# A nanobody against a Pseudomonas DUF1330 protein

A loop phenylalanine was the most distinctive residue of this site on a Pseudomonas DUF1330 domain-containing protein, with several nanobody side chains gathered around its ring. All structures and binding outcomes described here were computed, not measured.

Target sequence: MKLNVISEAHQPSPVSAVVLDGRVSQPMFGELDVRRLQLSPAVDGQPGVQVTGVKQDLARWAEVQGPTMLVAFQFQAPDASDNADALARYVADREPALTRHGGRVVISAVTERGEQWSFDGFEIIEFPSADTVGQLMQDPDYRNRTAASSAVFGGAFAMAPIQAA

Starting nanobody: QVQLQESGGGSVQPGGSLTLSCAASGYLEDLFMVGWFRQAPGKENEGVAAILIFNGATTYADSVKGRFTISRDNAKDTVYLRMNSLKPEDTAIYYCASDSVNFYNPEGYKYWGQGTQVTVSS

This is the structural model for those sequences.
Amino acid sequence: MKLNVISEAHQPSPVSAVVLDGRVSQPMFGELDVRRLQLSPAVDGQPGVQVTGVKQDLARWAEVQGPTMLVAFQFQAPDASDNADALARYVADREPALTRHGGRVVISAVTERGEQWSFDGFEIIEFPSADTVGQLMQDPDYRNRTAASSAVFGGAFAMAPIQAA
Amino acid sequence: QVQLQESGGGSVQPGGSLTLSCAASGYLEDLFMVGWFRQAPGKENEGVAAILIFNGATTYADSVKGRFTISRDNAKDTVYLRMNSLKPEDTAIYYCASDSVNFYNPEGYKYWGQGTQVTVSS
């Protein structure tokens, strides 16, 4: 898939066949100069940031009813060949705690860096309510996943609300 | 229940340095986010810096970037704010706070310290 990134300073040409279109709000943590994200199928010669999903349920984006969080991150070692596997392990290790609090992954993906996208990956996660994020943070299964999260979250990290456009 | 205690405040001349400490009464590793806030007389409480405990990621207000550094020491259950190149406009009461998911909104933090005064004047 390809990620089209729209910011205050960058407004790329429109893309067709968008399967996820999200408006990004002011960050809750970190720096994220992104106003809108669009995911589309990859076609030959089409510009955009390369996206490889390690977990995704993009049909769910059309059915989102609760608050949704964009998390963008850099890997500790951005060129390490096992970074996609490390993200997949983190996502699997977190899954029991996320599910217990009613959270649902729309997409967890690795990305190549691009002109307007400095991150190595992102997630979009739906929650039942704003309070659920705090409840997840206090869950012991979430707090005790040290090795997998250390392999993923070593660089820049940002969190922002995202809504269907 | 977590108790937070600030220390290291004081008076310093412009261009000087101070390091603030925020000691947690329990294990620092049980917290998600620790933030530093400041309030000058007649001004709104503003976020200065924060650190996510689980991964060490940091964020800073634009007014302090390049001058302030937040860090942690899990063995001492303490978060530090190293303040360099201090200016008169940095004069405020500095608070540490914990367990919010939004650094920019002080109302979301559940646990607050008592504050420590920083004064930058000649």

Numbering runs sequentially along each chain rather than by an antibody scheme. That phenylalanine, target Phe29, met binder Met33, Leu52, Ala57 and Thr59. The binder's CDR3 lay against neighbouring target Pro27 and Met28, while CDR1 and CDR2 reached a helical face bearing Met137 and Arg143. Each mutant was compared with the parent sequence, the best design up to that point.

## Mutant 1: N55F/T59D

In CDR2, Asn55 touched target Phe153, while Thr59 rested on target Phe29 and hydrogen-bonded to the Gly30 backbone. The mutant ranked better and became the parent sequence. Phe55 reached target Met137, Phe153 and Phe157, and Asp59 kept the hydrogen bond. An aromatic ring plausibly suited that hydrophobic cluster, although the pairing left the credit undivided.

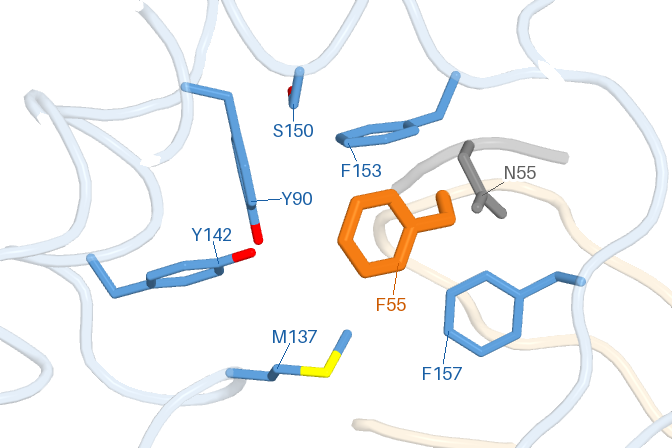
N55F, with the old side chain gray, the new one orange, and target residues including Met137, Phe153 and Phe157 blue. Throughout, dashed lines are the polar contacts of just the one model drawn; the text follows the consensus of the predictions, so the two can differ.

## Mutant 2: L31N/D99P

Leu31 in CDR1 grazed target Gln138, to which Asp99 in CDR3 made a hydrogen bond. The modelled interface deteriorated sharply, and both changes were dropped. No reliable pose emerged. Proline may have distorted CDR3 as well as removing a polar partner, but the CDR1 change could also have contributed.

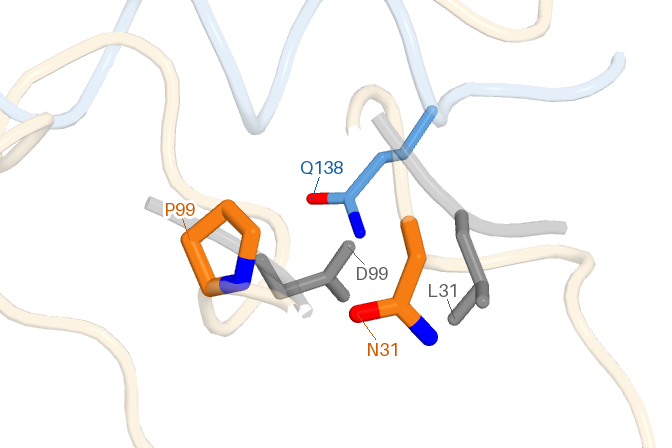
L31N/D99P laid onto the parent's pose, beside target Gln138.

## Mutant 3: A50F/F55L

Ala50 in CDR2 only brushed target Phe29, and Phe55 sat against target Met137, Phe153 and Phe157. This pair was expected to reduce affinity greatly and was discarded. Leu55 no longer reached target Phe153, while Phe50 gained no real packing and binder Met33 lost touch with target Phe29. I suspect crowding at one position and underfilling at the other.

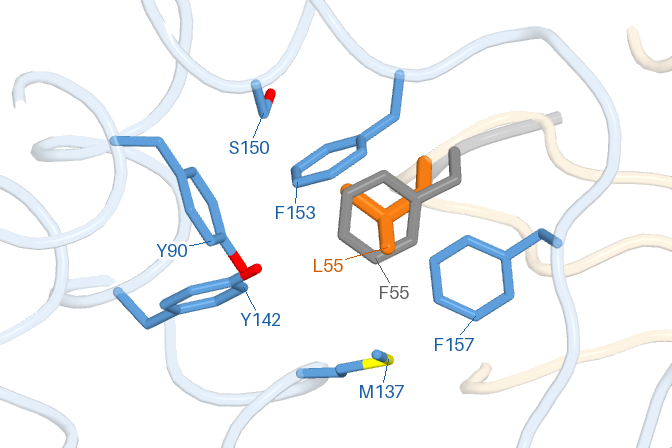
F55L among target Met137, Phe153 and Phe157.

## Mutant 4: Y109W

Tyr109 in CDR3 had no consistent contact with the target. With tryptophan there, the modelled interaction got stronger, and the change was kept. Trp109 did not engage the target either, though the backbone of binder Glu29 gained a hydrogen bond to target Arg143. Any effect was presumably indirect.

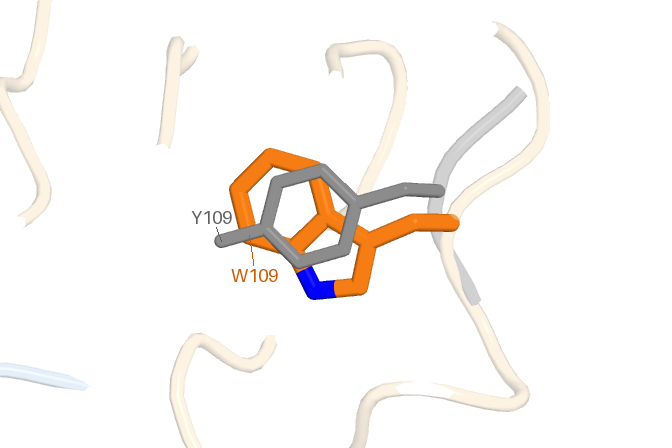
Y109W, with no target residue near enough to draw.

## Mutant 5: E29K/V101I

Binder Glu29 in CDR1 bonded through its backbone to target Arg143, and Val101 in CDR3 lay on target Met28 and Val133. The modelled interface improved, so both changes passed into the parent sequence. Lys29 made only glancing contact with the arginine, whereas Ile101 added target Ala130 to valine's partners. The extra carbon may have filled this nonpolar patch better, but it was not tested alone.

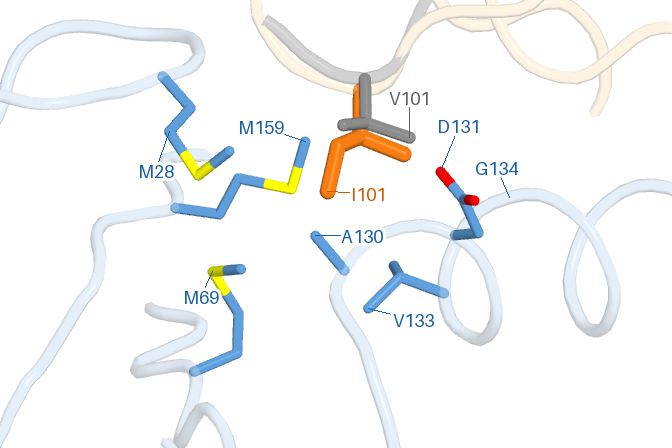
V101I beside target Met28, Ala130 and Val133.

## Mutant 6: D59M/F103Y

Asp59 touched target Phe29 and Gly30 and hydrogen-bonded to the latter's backbone. Phe103 in CDR3 made a main-chain hydrogen bond with target Met28. The mutant ranked worse and was set aside. Tyr103 preserved its bond, but Met59 packed without one. Losing that polar contact was a likely cost, even though binder Tyr104 picked up a bond to the same target glycine.

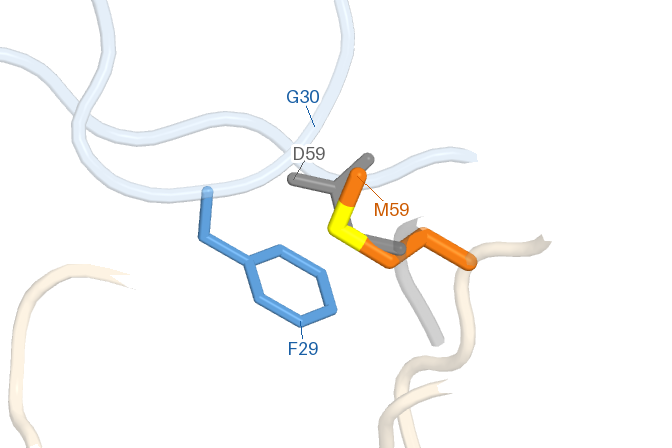
D59M next to target Phe29 and Gly30.

## Mutant 7: D99H

In the parent sequence, Asp99 now barely reached target Gln138. Histidine made the modelled interaction much weaker and was not retained. It grazed target Met28 instead, while binder Phe32, Ile101 and Asn102 lost their packing on target Gln138, Ala130 and Met28, respectively. So large an effect from so marginal a contact suggested that the aspartate helped organize the binder's loops.

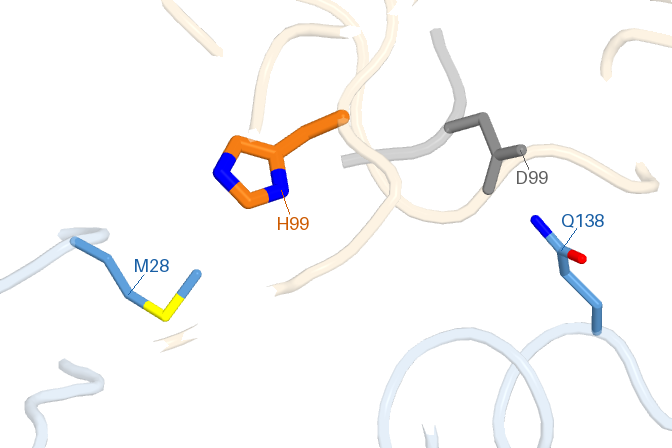
D99H with target Met28 and Gln138.

## Mutant 8: F54Y/D59V

Phe54 in CDR2 lay along target Tyr142, Arg143, Thr146 and Ser150, and Asp59 held the target Gly30 backbone. The combination ranked far worse, leaving the parent sequence unchanged. Tyr54 added hydrogen bonds to target Arg143 and Thr146, but Val59 could not bond to Gly30, and binder Asp30 lost its salt bridge to target Arg143. Those losses may have outweighed the new bonds.

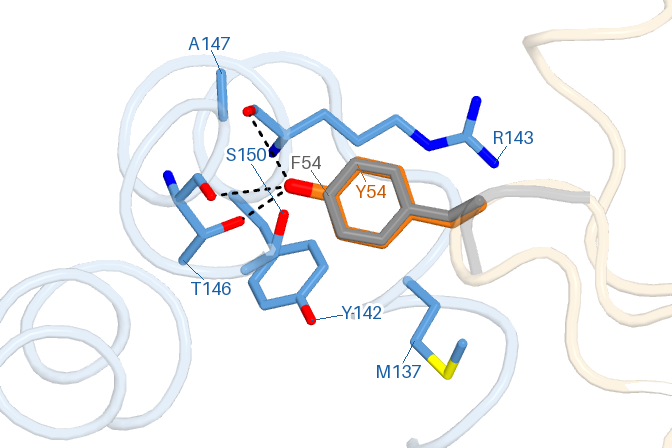
F54Y against target Tyr142, Arg143, Thr146 and Ser150.

## Mutant 9: N102I/Y104F

In CDR3, Asn102 touched target Met28, and Tyr104 covered target Pro27, Met28 and Phe29. A large loss of affinity was predicted, and neither change was kept. The binder had no dependable pose, so contacts offered no explanation. Both changes removed polar groups, which may have mattered despite the nonpolar target side chains nearby.

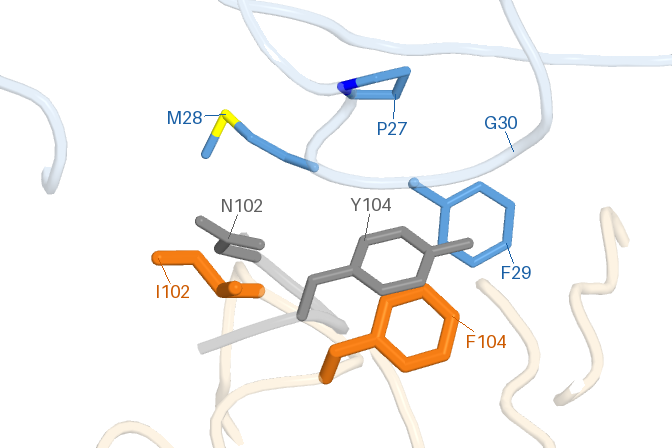
N102I/Y104F near target Pro27, Met28, Phe29 and Gly30.

## Mutant 10: D30I

Asp30 in CDR1 formed a salt bridge with target Arg143. On its replacement, the modelled interface deteriorated severely, so aspartate stayed. The pose shifted, leaving Ile30 just brushing target Phe29, and binder Phe32 and Phe54 came away from target Gln138 and Arg143, respectively. The charge pair probably anchored CDR1 to the helical face.

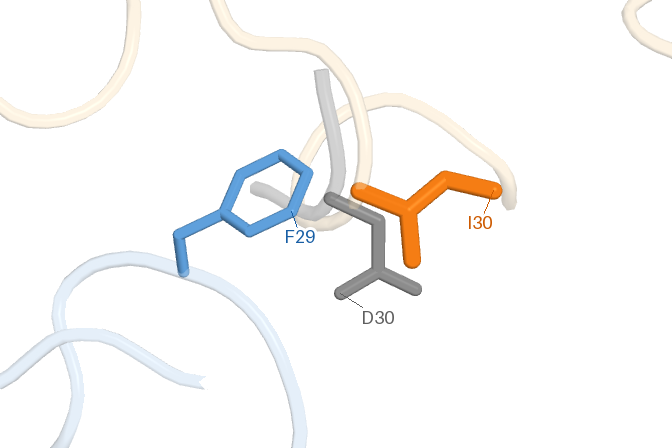
D30I near target Phe29, with the parent binder laid onto the new pose.

## Mutant 11: N102W

Asn102 in CDR3 rested against target Met28. The tryptophan mutant ranked far below the parent sequence and went no further. Trp102 kept that contact and reached target Pro161, but binder Ala50 and Ile101 lost their packing on target Phe29 and Val133, respectively. A large nonpolar group here seemed to unsettle other contacts.

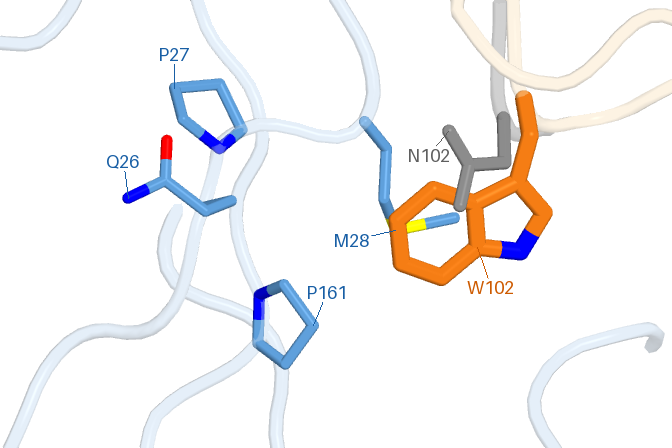
N102W with target Pro27, Met28 and Pro161.

## Mutant 12: S98W/Y104L

Ser98 in CDR3 made no lasting target contact, whereas Tyr104 spanned target Pro27, Met28 and Phe29. The modelled interaction became far weaker, and the pair was rejected. No trustworthy pose was found. Tryptophan may have crowded the base of CDR3, or the loop may have needed tyrosine, which had also been removed in mutant 9.

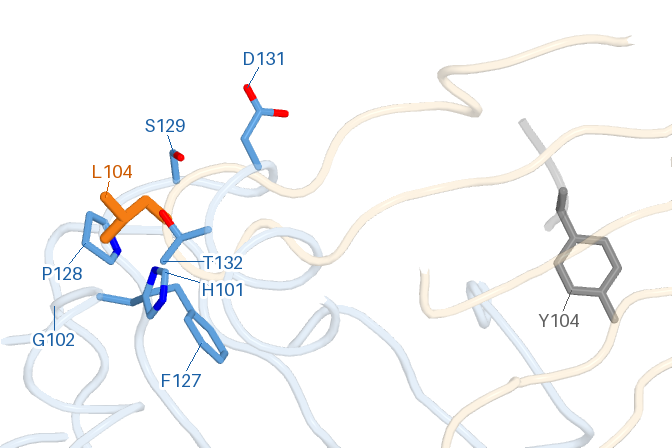
Y104L laid onto the parent's pose, with target residues including Phe127, Pro128 and Asp131.

## Mutant 13: F55Y/F103M

Phe55 occupied the cluster of target Met137, Phe153 and Phe157, while Phe103 paired its backbone with target Met28. These changes were expected to reduce affinity substantially and were not carried forward. Met103 kept the backbone bond. Tyr55 hydrogen-bonded to target Tyr90 and Tyr142 but retained only Phe153 from the cluster, and the binder's Asp30 salt bridge disappeared. Satisfying the hydroxyl may have pulled the ring out of place, though methionine could share the blame.

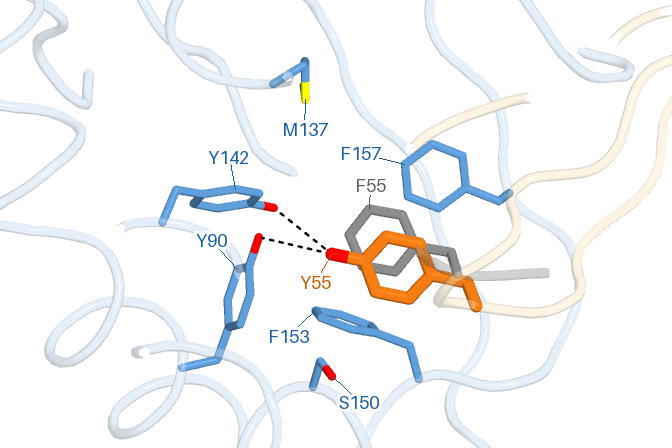
F55Y with target Tyr90, Met137, Tyr142, Phe153 and Phe157.

## Mutant 14: F54Y/P106I

Phe54 packed against target Tyr142, Arg143, Thr146 and Ser150, while Pro106 in CDR3 had no regular target partner. Together the changes were expected to enhance affinity, and both entered the parent sequence. Tyr54 hydrogen-bonded to the target backbone at Arg143 and Thr146 and to the Thr146 and Ser150 side chains. Ile106 stayed clear of the target. The hydroxyl plausibly suited this polar stretch, which would point to valine as the liability in mutant 8, but an indirect benefit from isoleucine remained possible.

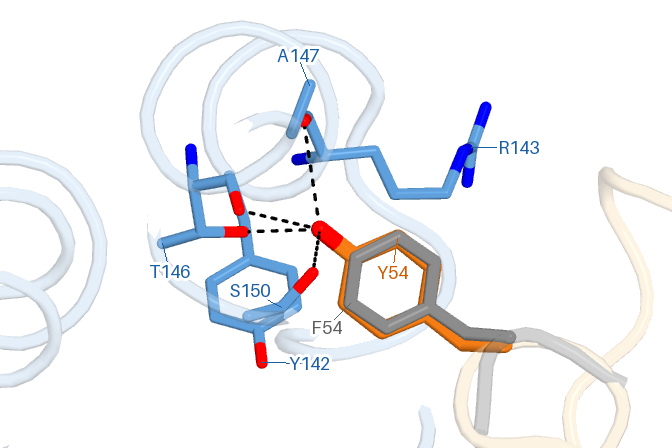
F54Y alongside target Tyr142, Arg143, Thr146 and Ser150.

## Mutant 15: F55N

This change restored the starting residue where Phe55 contacted target Met137, Phe153 and Phe157. The modelled interaction got weaker, so phenylalanine remained. Asn55 touched only target Ser149 and Phe153, and binder Tyr54 lost its bonds to the target backbone at Arg143 and Thr146. The ring apparently both filled the cluster and positioned its neighbour.

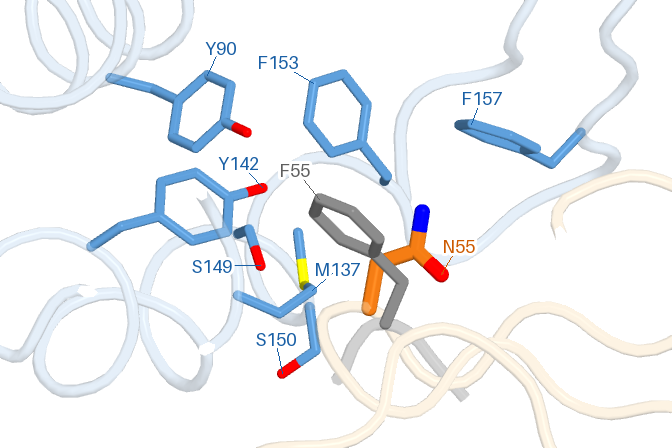
F55N among target Met137, Ser149, Phe153 and Phe157.

## The best design

Mutant 14, carrying E29K/F54Y/N55F/T59D/V101I/P106I/Y109W, was the best overall. It ranked far better than the starting nanobody, and its interface was predicted with confidence.

Final sequence: QVQLQESGGGSVQPGGSLTLSCAASGYLKDLFMVGWFRQAPGKENEGVAAILIYFGATDYADSVKGRFTISRDNAKDTVYLRMNSLKPEDTAIYYCASDSINFYNIEGWKYWGQGTQVTVSS

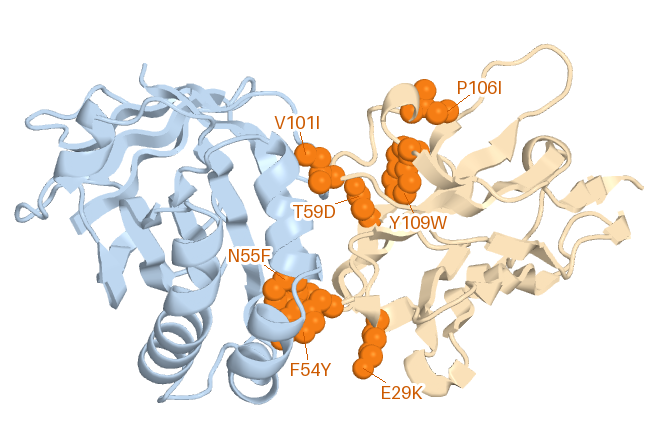
The final complex, with the target pale blue, the binder pale orange and the changed side chains as orange spheres.

## What this target wants

On the helical side, the predictions favored aspartate at binder position 30 opposite target Arg143, and phenylalanine at 55 against target Met137, Phe153 and Phe157. Single changes supported both. Tyrosine at 54, bonding around target Thr146, was favored only as part of a pair. Binder Phe32, never varied, also packed on this face.

At the target loop, the favored design surrounded Phe29 with binder Met33, Ala50, Leu52 and Ala57, and offered the Gly30 backbone a short polar side chain at binder position 59. Its CDR3 kept Asp99, Asn102 and Tyr104, with isoleucine at 101 against target Met28 and Ala130 and the backbone of 103 bonded to Met28.

The predictions argued against giving up the Asp30 salt bridge, replacing Asp99, or placing a large hydrophobe at 102. Less certainly, since those changes came in pairs, they disfavored bulk at 50 or 98, nonpolar residues at 59, leucine or tyrosine at 55, and losing Tyr104.